The target is the homoprotocatechuate degradation operon regulator HpaR, from Alphaproteobacteria.

Target sequence: MEARLTNPPETNRSLPIALLRAREKVMGPIRTMLSDVGVTEQQWRVLRVLNERGTLDPTEIAERSCLLLPSLTRILQTLEGKELITRAPHPTDRRKQLVTITQAGRQLIVDNMEESRRLNAWLKESFGNEKLEQLLDLLNELDTLERT

Starting nanobody binder, numbered sequentially rather than by an antibody scheme: QVQLVESGGGSVQAGGSLRLSCAASGSISSFNIVGWFRQAPGKEREGVAALVLDNGRTYYADSVKGRFTVSLDNAKNTVYLQMNSLKPEDTALYYCAARVPLYGSSGSYYWFAYWGQGTQVTVSA

This is the structural model for those sequences.
């Protein structure tokens, strides 16, 4: 009974698993900060996207935040209830909405970007600035692939 | 107090062009969105074009896409609506309106809070 079906290749050479492990490594301190301010990681991503891009419709927010629309709808309701965003009818199509970050939402990001800055500094010092930039370039290139 | 003043309306034949101006008396950067709306007699007011001031995105009603262009001149504190290839169906009273960010408001969002007096556009066949 010692023979077993072999497992797939090692997990550290599986790209999806490697990405998950790397994400967990870099997100740990950020999650602690987010718990202290009372927002989830997904809520934080939405706020970051809106702060960077300005007023957007939900389809674009979902795409840029890597969220499904049903998940985003729930997140927007929560963020609106916290007065971190506003929603309003689309000016030329009332069946659509536009989402805007509030000053309170921008301030929440500004007040809590220290942990992201510390993470980035630690990566540059420990992993190396050149390696970090190369990794980011490769990840951005991977993100542009189209499945055919 | 911020006021919006439209100008540039008038009469023109079908196929002609007009450029509407919306001048703000205060800093236009205090607004989130500036929109152009129109109302023909007996019809509901409709949104025609909008400019999102924080990122420069523009939106247009389907009926005017490709013919109308909204733009901003920061130095003049003025938003423009360039209307080309005008049709009789474009005849309406045109309003400039502005939406402000919601801070401390009672609701999820304001609709447009500041409105100009309107400028008439008449397009003859």
């Amino acid at each position: 009974m010692e023979a077993r079906l072999t497992n797939p290749p090692e997990t550290n050479r599986s790209l999806p698993i490697a990405l998950l492990r790397a994400r967990e490594k870099v997100m740990g301190p950020i999650r602690t900060m987010l718990s202290d301010v009372g927002v989830t990681e997904q809520q934080w991503r939405v706020l970051r996207v809106l702060n960077e891009r300005g007023t957007l419709d939900p389809t674009e927010i979902a795409e840029r935040s890597c969220l499904l629309l049903p998940s985003l709808t729930r997140i927007l309701q929560t963020l609106e209830g916290k007065e971190l965003i506003t929603r309003a009818p689309h000016p030329t199509d009332r069946r659509k909405q536009l989402v805007t970050i509030t000053q309170a939402g921008r301030q929440l990001i500004v007040d809590n970007m220290e942990e992201s800055r510390r993470l980035n500094a630690w990566l540059k010092e420990s992993f190396g600035n050149e390696k970090l930039e190369q990794l980011l370039d490769l990840l951005n290139e991977l993100d542009t692939l189209e499945r055919t | 107090q911020v006021q919006l003043v439209e100008s540039g309306g008038g009469s023109v034949q079908a196929g002609g062009s007009l450029r509407l101006s919306c001048a703000a008396s205060g800093s236009i950067s205090s607004f989130n969105i500036v929109g152009w709306f129109r109302q023909a007699p007996g019809k509901e007011r409709e949104g025609v074009a909008a400019l999102v001031l924080d990122n420069g995105r523009t939106y247009y009603a389907d009926s005017v896409k490709g013919r109308f262009t909204v733009s901003l001149d920061n130095a003049k504190n003025t938003v423009y609506l360039q209307m080309n290839s005008l049709k009789p169906e474009d005849t309406a009273l045109y309003y400039c309106a502005a939406r402000v960010p919601l801070y401390g408001s009672s609701g999820s969002y304001y609709w447009f809070a500041y409105w100009g007096q309107g400028t008439q556009v008449t397009v003859s066949a």

All structures and binding effects described here are computed, and none has been measured.

The first step is N32T/S108Y. The binder's Asn32, in CDR1, hydrogen-bonds to target Thr55, while Ser108, in CDR3, grazes target Glu80 and Arg87. Judged against the starting design, the predicted effect on binding is a reduction. The variant cannot be placed reliably, so there are no new contacts to read. Threonine may fall short of the hydrogen bond, or tyrosine may be too bulky.

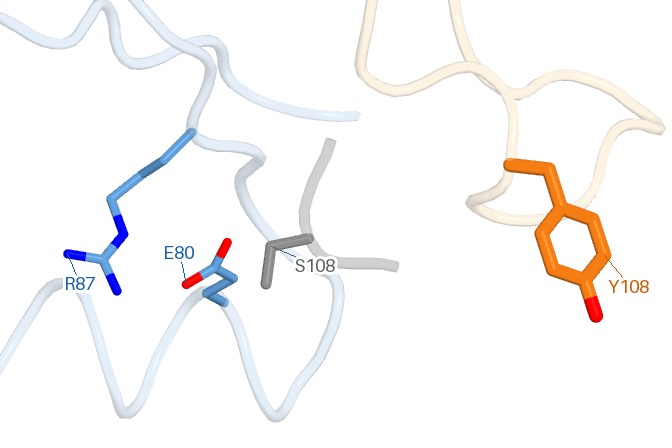
S108Y near target Glu80 and Arg87, overlaid on the earlier pose, with the old side chain gray, the new one orange and target residues blue. Only one of the repeated predictions is pictured each time, with dashes for its possible hydrogen bonds; the text follows the consensus of the predictions, so the two can differ.

Step two, N32R/W111G, changes the same asparagine along with CDR3's Trp111, which rests against target Pro89. Predicted affinity worsens. Again the binding position is uncertain. Glycine gives up a broad aromatic surface and arginine adds length and charge, and either could be responsible.

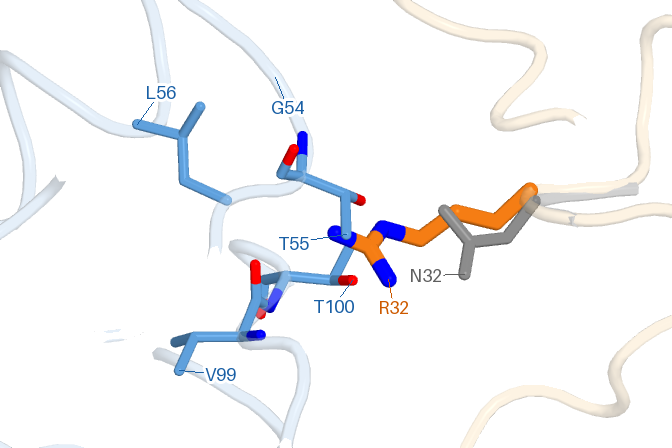
N32R overlaid on the earlier pose, near target Thr55, Leu56 and Thr100.

In I33L/S105N, the binder's Ile33 starts against target Pro91 and Ser105 brushes target Glu83. The pair leaves modelled binding essentially unchanged. Leu33 keeps Pro91 and also reaches target Leu98, while Asn105 only skims target Glu83 and Thr102. Both substitutions preserve the character of the side chain, which probably explains the tolerance.

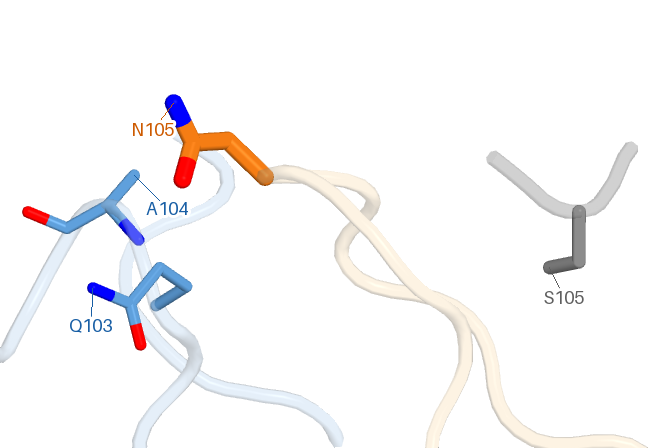
S105N near target Gln103 and Ala104, with the old binder overlaid on the new pose.

Next comes Y59L/Y109D. Tyr59, in CDR2, lies against target His90 and Leu98, and Tyr109, in CDR3, against target Arg87 and Pro89. The computed effect on binding is an improvement, and this variant becomes the incumbent. Leu59 keeps His90 and trades Leu98 for Pro91, Asp109 has no lasting contact, and the binder's Asp54 settles against target Thr55. A compact hydrophobic side chain may suit the His90–Pro91 loop, although the gain cannot be assigned to either substitution alone.

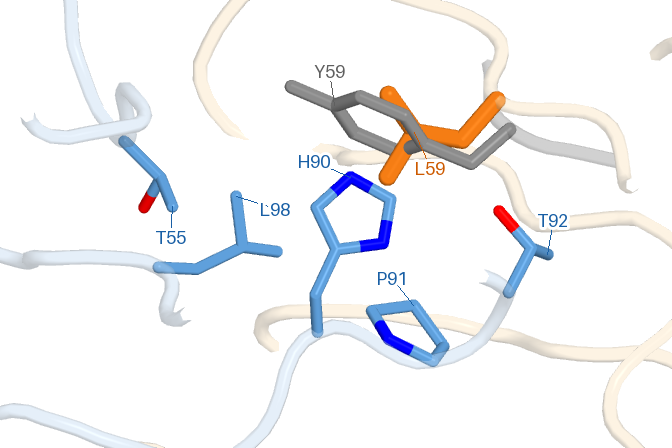
Y59L beside target His90, Pro91 and Leu98.

R99A/G104H alters two CDR3 residues with marginal contacts, Arg99 near target Ala88 and Thr100, and Gly104 near target Glu83 and Thr102. Predicted affinity is maintained, and the incumbent stays. Neither new residue engages the target steadily, though the binder's Asn32 gains a hydrogen bond to target Thr100. The arginine was apparently contributing little.

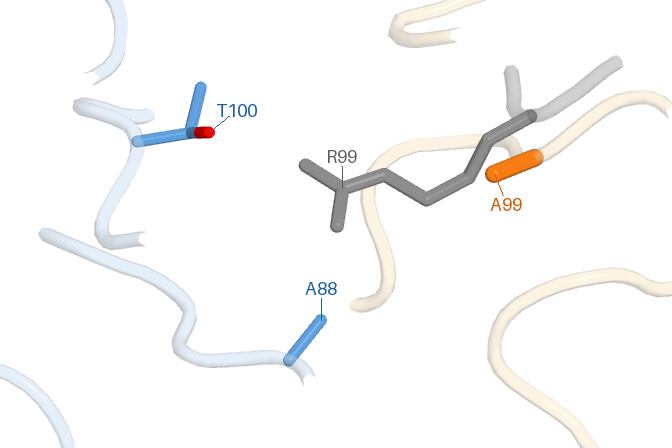
R99A near target Ala88 and Thr100.

Step six makes R99Y alone, replacing the same loosely engaged arginine. It strengthens predicted binding and is carried forward. Tyr99 lies against target Ala88, and the bond from binder Asn32 to target Thr100 appears again. Because that bond came without a gain in the previous step, the likelier explanation is the uncharged ring covering alanine's small nonpolar surface.

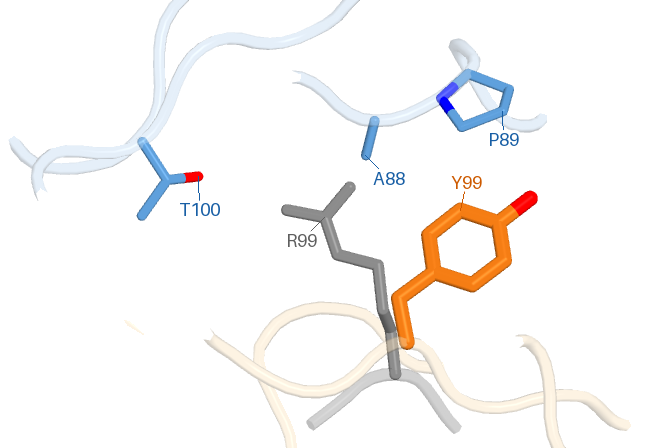
R99Y beside target Ala88, Pro89 and Thr100.

Y99M/S108R replaces that ring on target Ala88, together with a serine that now has no steady partner. Against the incumbent, the modelled effect is neutral, so Tyr99 and Ser108 remain. Neither Met99 nor Arg108 holds a contact. Binder Ile33 gains contact with target Pro91, while Asn32 loses target Thr100 and Trp111 loses target Arg87. The Ala88 contact thus looks dispensable, and a sizeable uncharged side chain may be what matters at position 99.

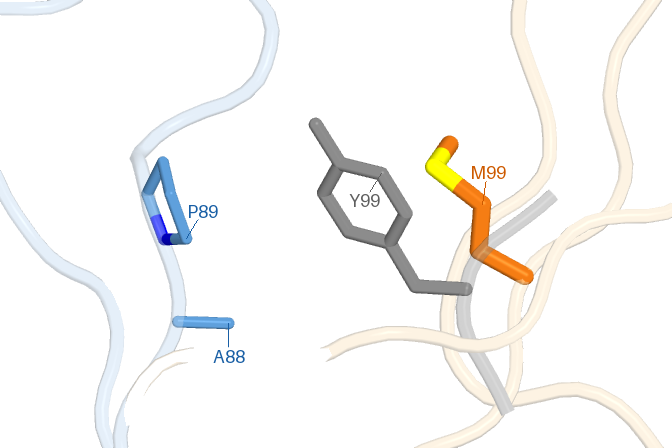
Y99M near target Ala88 and Pro89.

Step eight is R57S/Y99R. Arg57, in CDR2, forms a salt bridge with target Glu60, and Tyr99 still covers target Ala88. Predicted affinity worsens sharply, and no dependable pose emerges. Restoring Arg99 undoes an earlier gain, and serine cannot replace the charge pairing with Glu60, so both probably contribute.

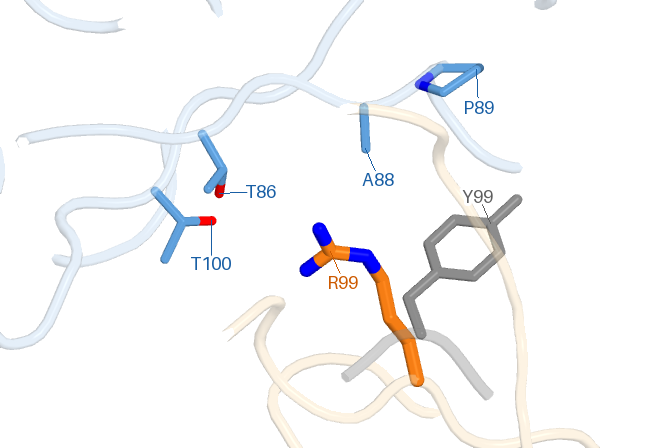
Y99R near target Thr86, Ala88, Pro89 and Thr100.

Y103K/D109Y changes two CDR3 residues that have no stable target contact in the incumbent. The pair strengthens computed binding and gives a new incumbent. Lys103 forms a salt bridge with target Glu83, and Tyr109 lies across target Glu83, Thr86 and Thr102, a different patch from the one it occupied at the start. Binder Asn32 loses its bond to target Thr100. Placing a positive charge near Glu83 while removing a negative one makes chemical sense, as does the added ring contact, but their shares cannot be separated.

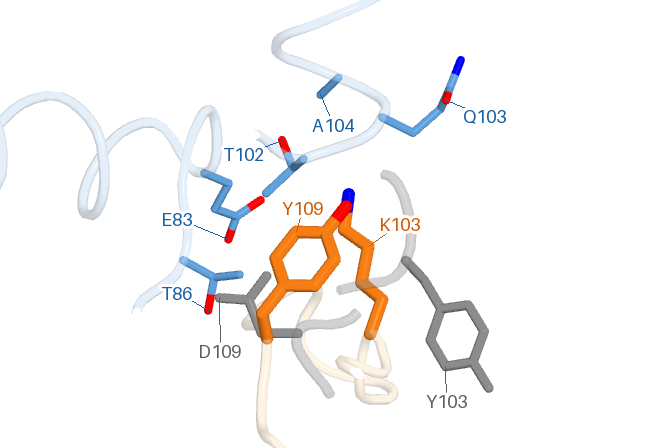
Y103K and D109Y with target Glu83, Thr86 and Thr102.

In R57Y/G107L, the binder's Arg57 begins paired with target Glu60, though also near the like charge of target Arg64, and Gly107 lightly touches target Glu83. The predicted effect is a large reduction in binding. The binder shifts, with Tyr57 against target Thr55 and Leu107 against target Glu80. Binder Asn55 and Leu59 pick up contacts, but Val52 leaves target Thr55, and framework residues Glu44 and Arg45 release target Arg94. Losing the Glu60 salt bridge and crowding a glycine position could both promote the move.

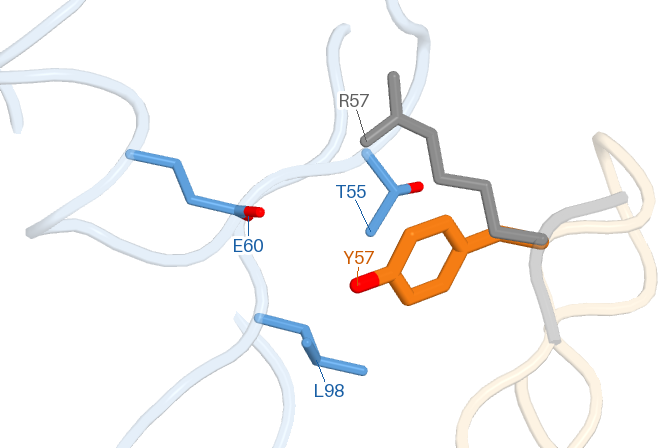
R57Y near target Thr55, Glu60 and Leu98, with the old binder overlaid on the new pose.

R57Y/S108D replaces the same salt-bridging arginine, this time with Ser108, which sits at the edge of target Glu83. Modelled affinity worsens. Tyr57 only grazes target Thr55 and Glu60, and binder Asp54 fits less closely against Thr55. Asp108 makes a backbone hydrogen bond with Glu83, but also brings acid near acid. Every variant lacking Arg57 has fared worse, which suggests that its salt bridge matters, although it was never changed alone.

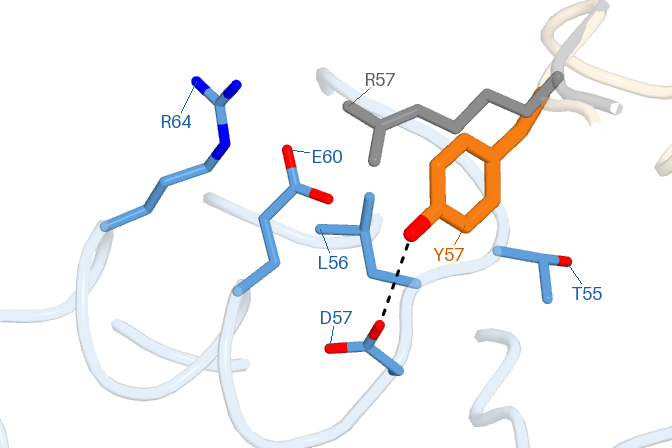
R57Y near target Thr55, Asp57, Glu60 and Arg64.

S105P/F112Y involves two CDR3 residues that are currently clear of the target. It leaves predicted binding about where it was and is not kept. Pro105 and Tyr112 also make no steady contact, so these positions probably have room for a stiffer backbone and an extra hydroxyl.

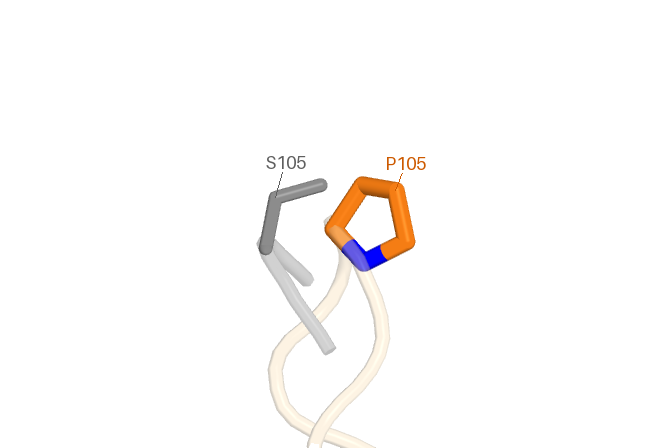
S105P, with no target residue close enough to be drawn.

Step thirteen is A50P/S108R. Ala50, in CDR2, sits against target Pro91, and Ser108 skims target Glu83. The computed effect on binding is a reduction. Pro50 touches target Pro91 and Thr92, and Arg108 remains marginal. Binder Leu59 gains a backbone hydrogen bond with Thr92, while Arg45 loses its own with target Arg94. Since S108R appeared earlier in a neutral pair, suspicion falls on proline, which may distort the binder's strand.

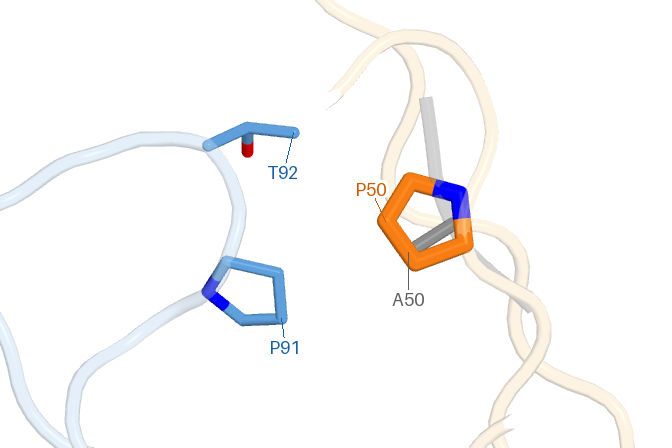
A50P beside target Pro91 and Thr92.

L59Y/W111G replaces the leucine on target His90 and Pro91, and a tryptophan that now spans target Thr86, Arg87 and Ala88, hydrogen-bonding to Thr86 and the Arg87 backbone. Predicted affinity worsens. Tyr59 returns to target His90 and Leu98, Gly111 merely brushes target Pro89, and binder Tyr109 slips off target Thr86 and Thr102. New contacts from binder Asn32, Ile33 and Arg57 do not compensate. The tryptophan may both grip this strand and support Tyr109, though reverting position 59 could also carry a cost.

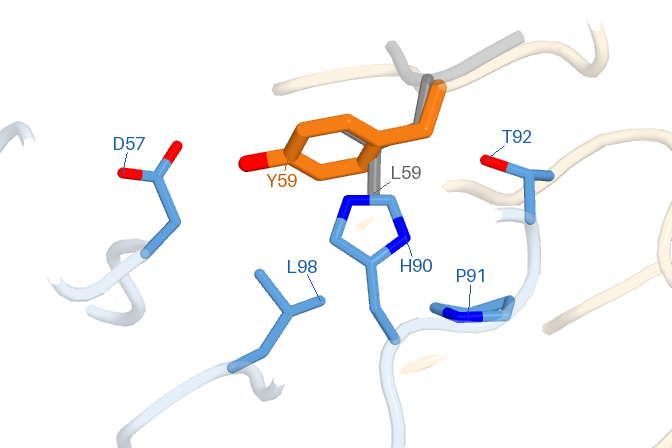
L59Y beside target His90, Pro91 and Leu98.

L59K/G107F again changes the leucine on target His90 and Pro91, along with the glycine bordering target Glu83. It greatly weakens modelled binding. Lys59 keeps His90 and forms salt bridges with target Asp57 and Glu60, but leaves Pro91, and Phe107 finds no steady partner. Binder Arg57 now approaches the like charge of target Arg53. The new salt bridges may not repay the lost nonpolar contact. Alternatively, CDR3 may need glycine at 107, since both bulky replacements accompany large predicted losses.

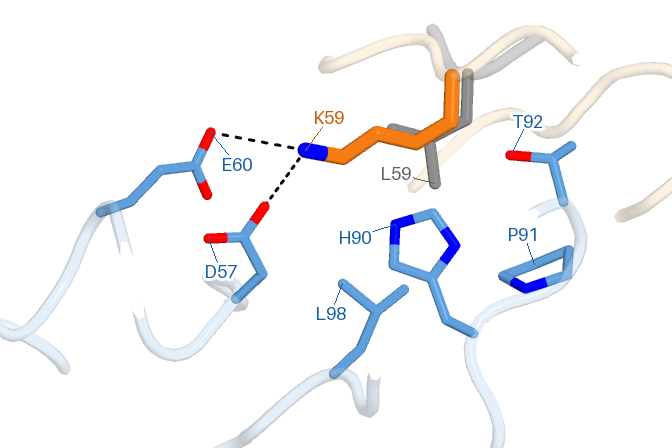
L59K among target Asp57, Glu60, His90 and Pro91.

A50Q/S108K changes the binder's alanine against target Pro91 and its serine near target Glu83. The predicted effect is a large reduction in binding, and the variant has no trustworthy pose. A long polar glutamine plausibly fits poorly where a methyl group met the proline ring, though a contribution from lysine cannot be excluded.

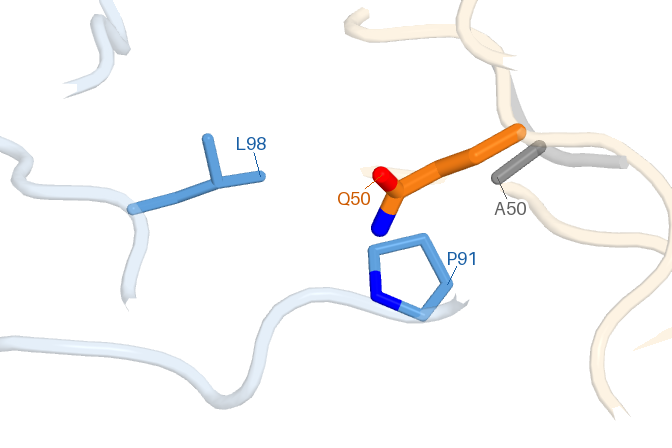
A50Q near target Pro91 and Leu98.

The best design overall is the incumbent from step nine, carrying Y59L/R99Y/Y103K, with position 109 back to its original tyrosine. It is predicted to bind far better than the start, and its modelled interface is moderately confident.

Final sequence: QVQLVESGGGSVQAGGSLRLSCAASGSISSFNIVGWFRQAPGKEREGVAALVLDNGRTLYADSVKGRFTVSLDNAKNTVYLQMNSLKPEDTALYYCAAYVPLKGSSGSYYWFAYWGQGTQVTVSA

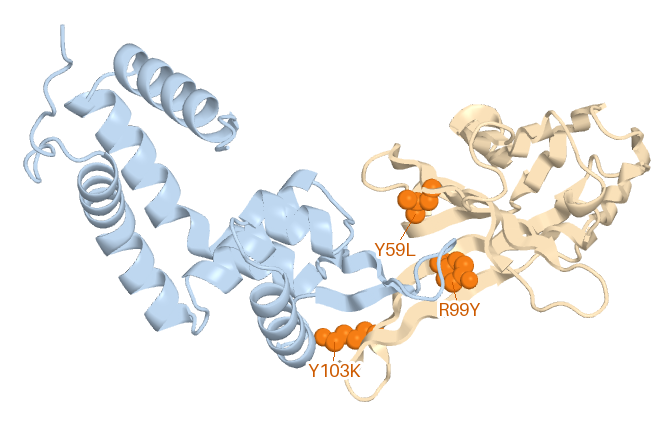
The whole final complex, with the target pale blue, the binder pale orange and side chains that differ from the start as orange spheres.

The predictions favor a binder that surrounds target Pro91 with nonpolar side chains: Phe37, a small Ala50 and Leu59. Beside that patch, binder Val52, Asp54 and Asn55 meet the target's Arg53–Thr55 stretch through close contact and hydrogen bonds. Complementary charges pair binder Arg57 with target Glu60, Lys103 with target Glu83, and Glu44 with target Arg94. In CDR3, the models favor aromatic side chains, with Trp111 along target Thr86–Ala88 and Tyr109 over target Glu83, Thr86 and Thr102, plus a sizeable uncharged residue at 99.

Binder positions 105 and 112 appear tolerant, and no substitution at 108 accompanies a gain. The predictions argue against replacing Asn32, Arg57 or Trp111, enlarging Ala50 or Gly107, or putting a charge at 59, with the caution that each of these was tried only alongside another substitution.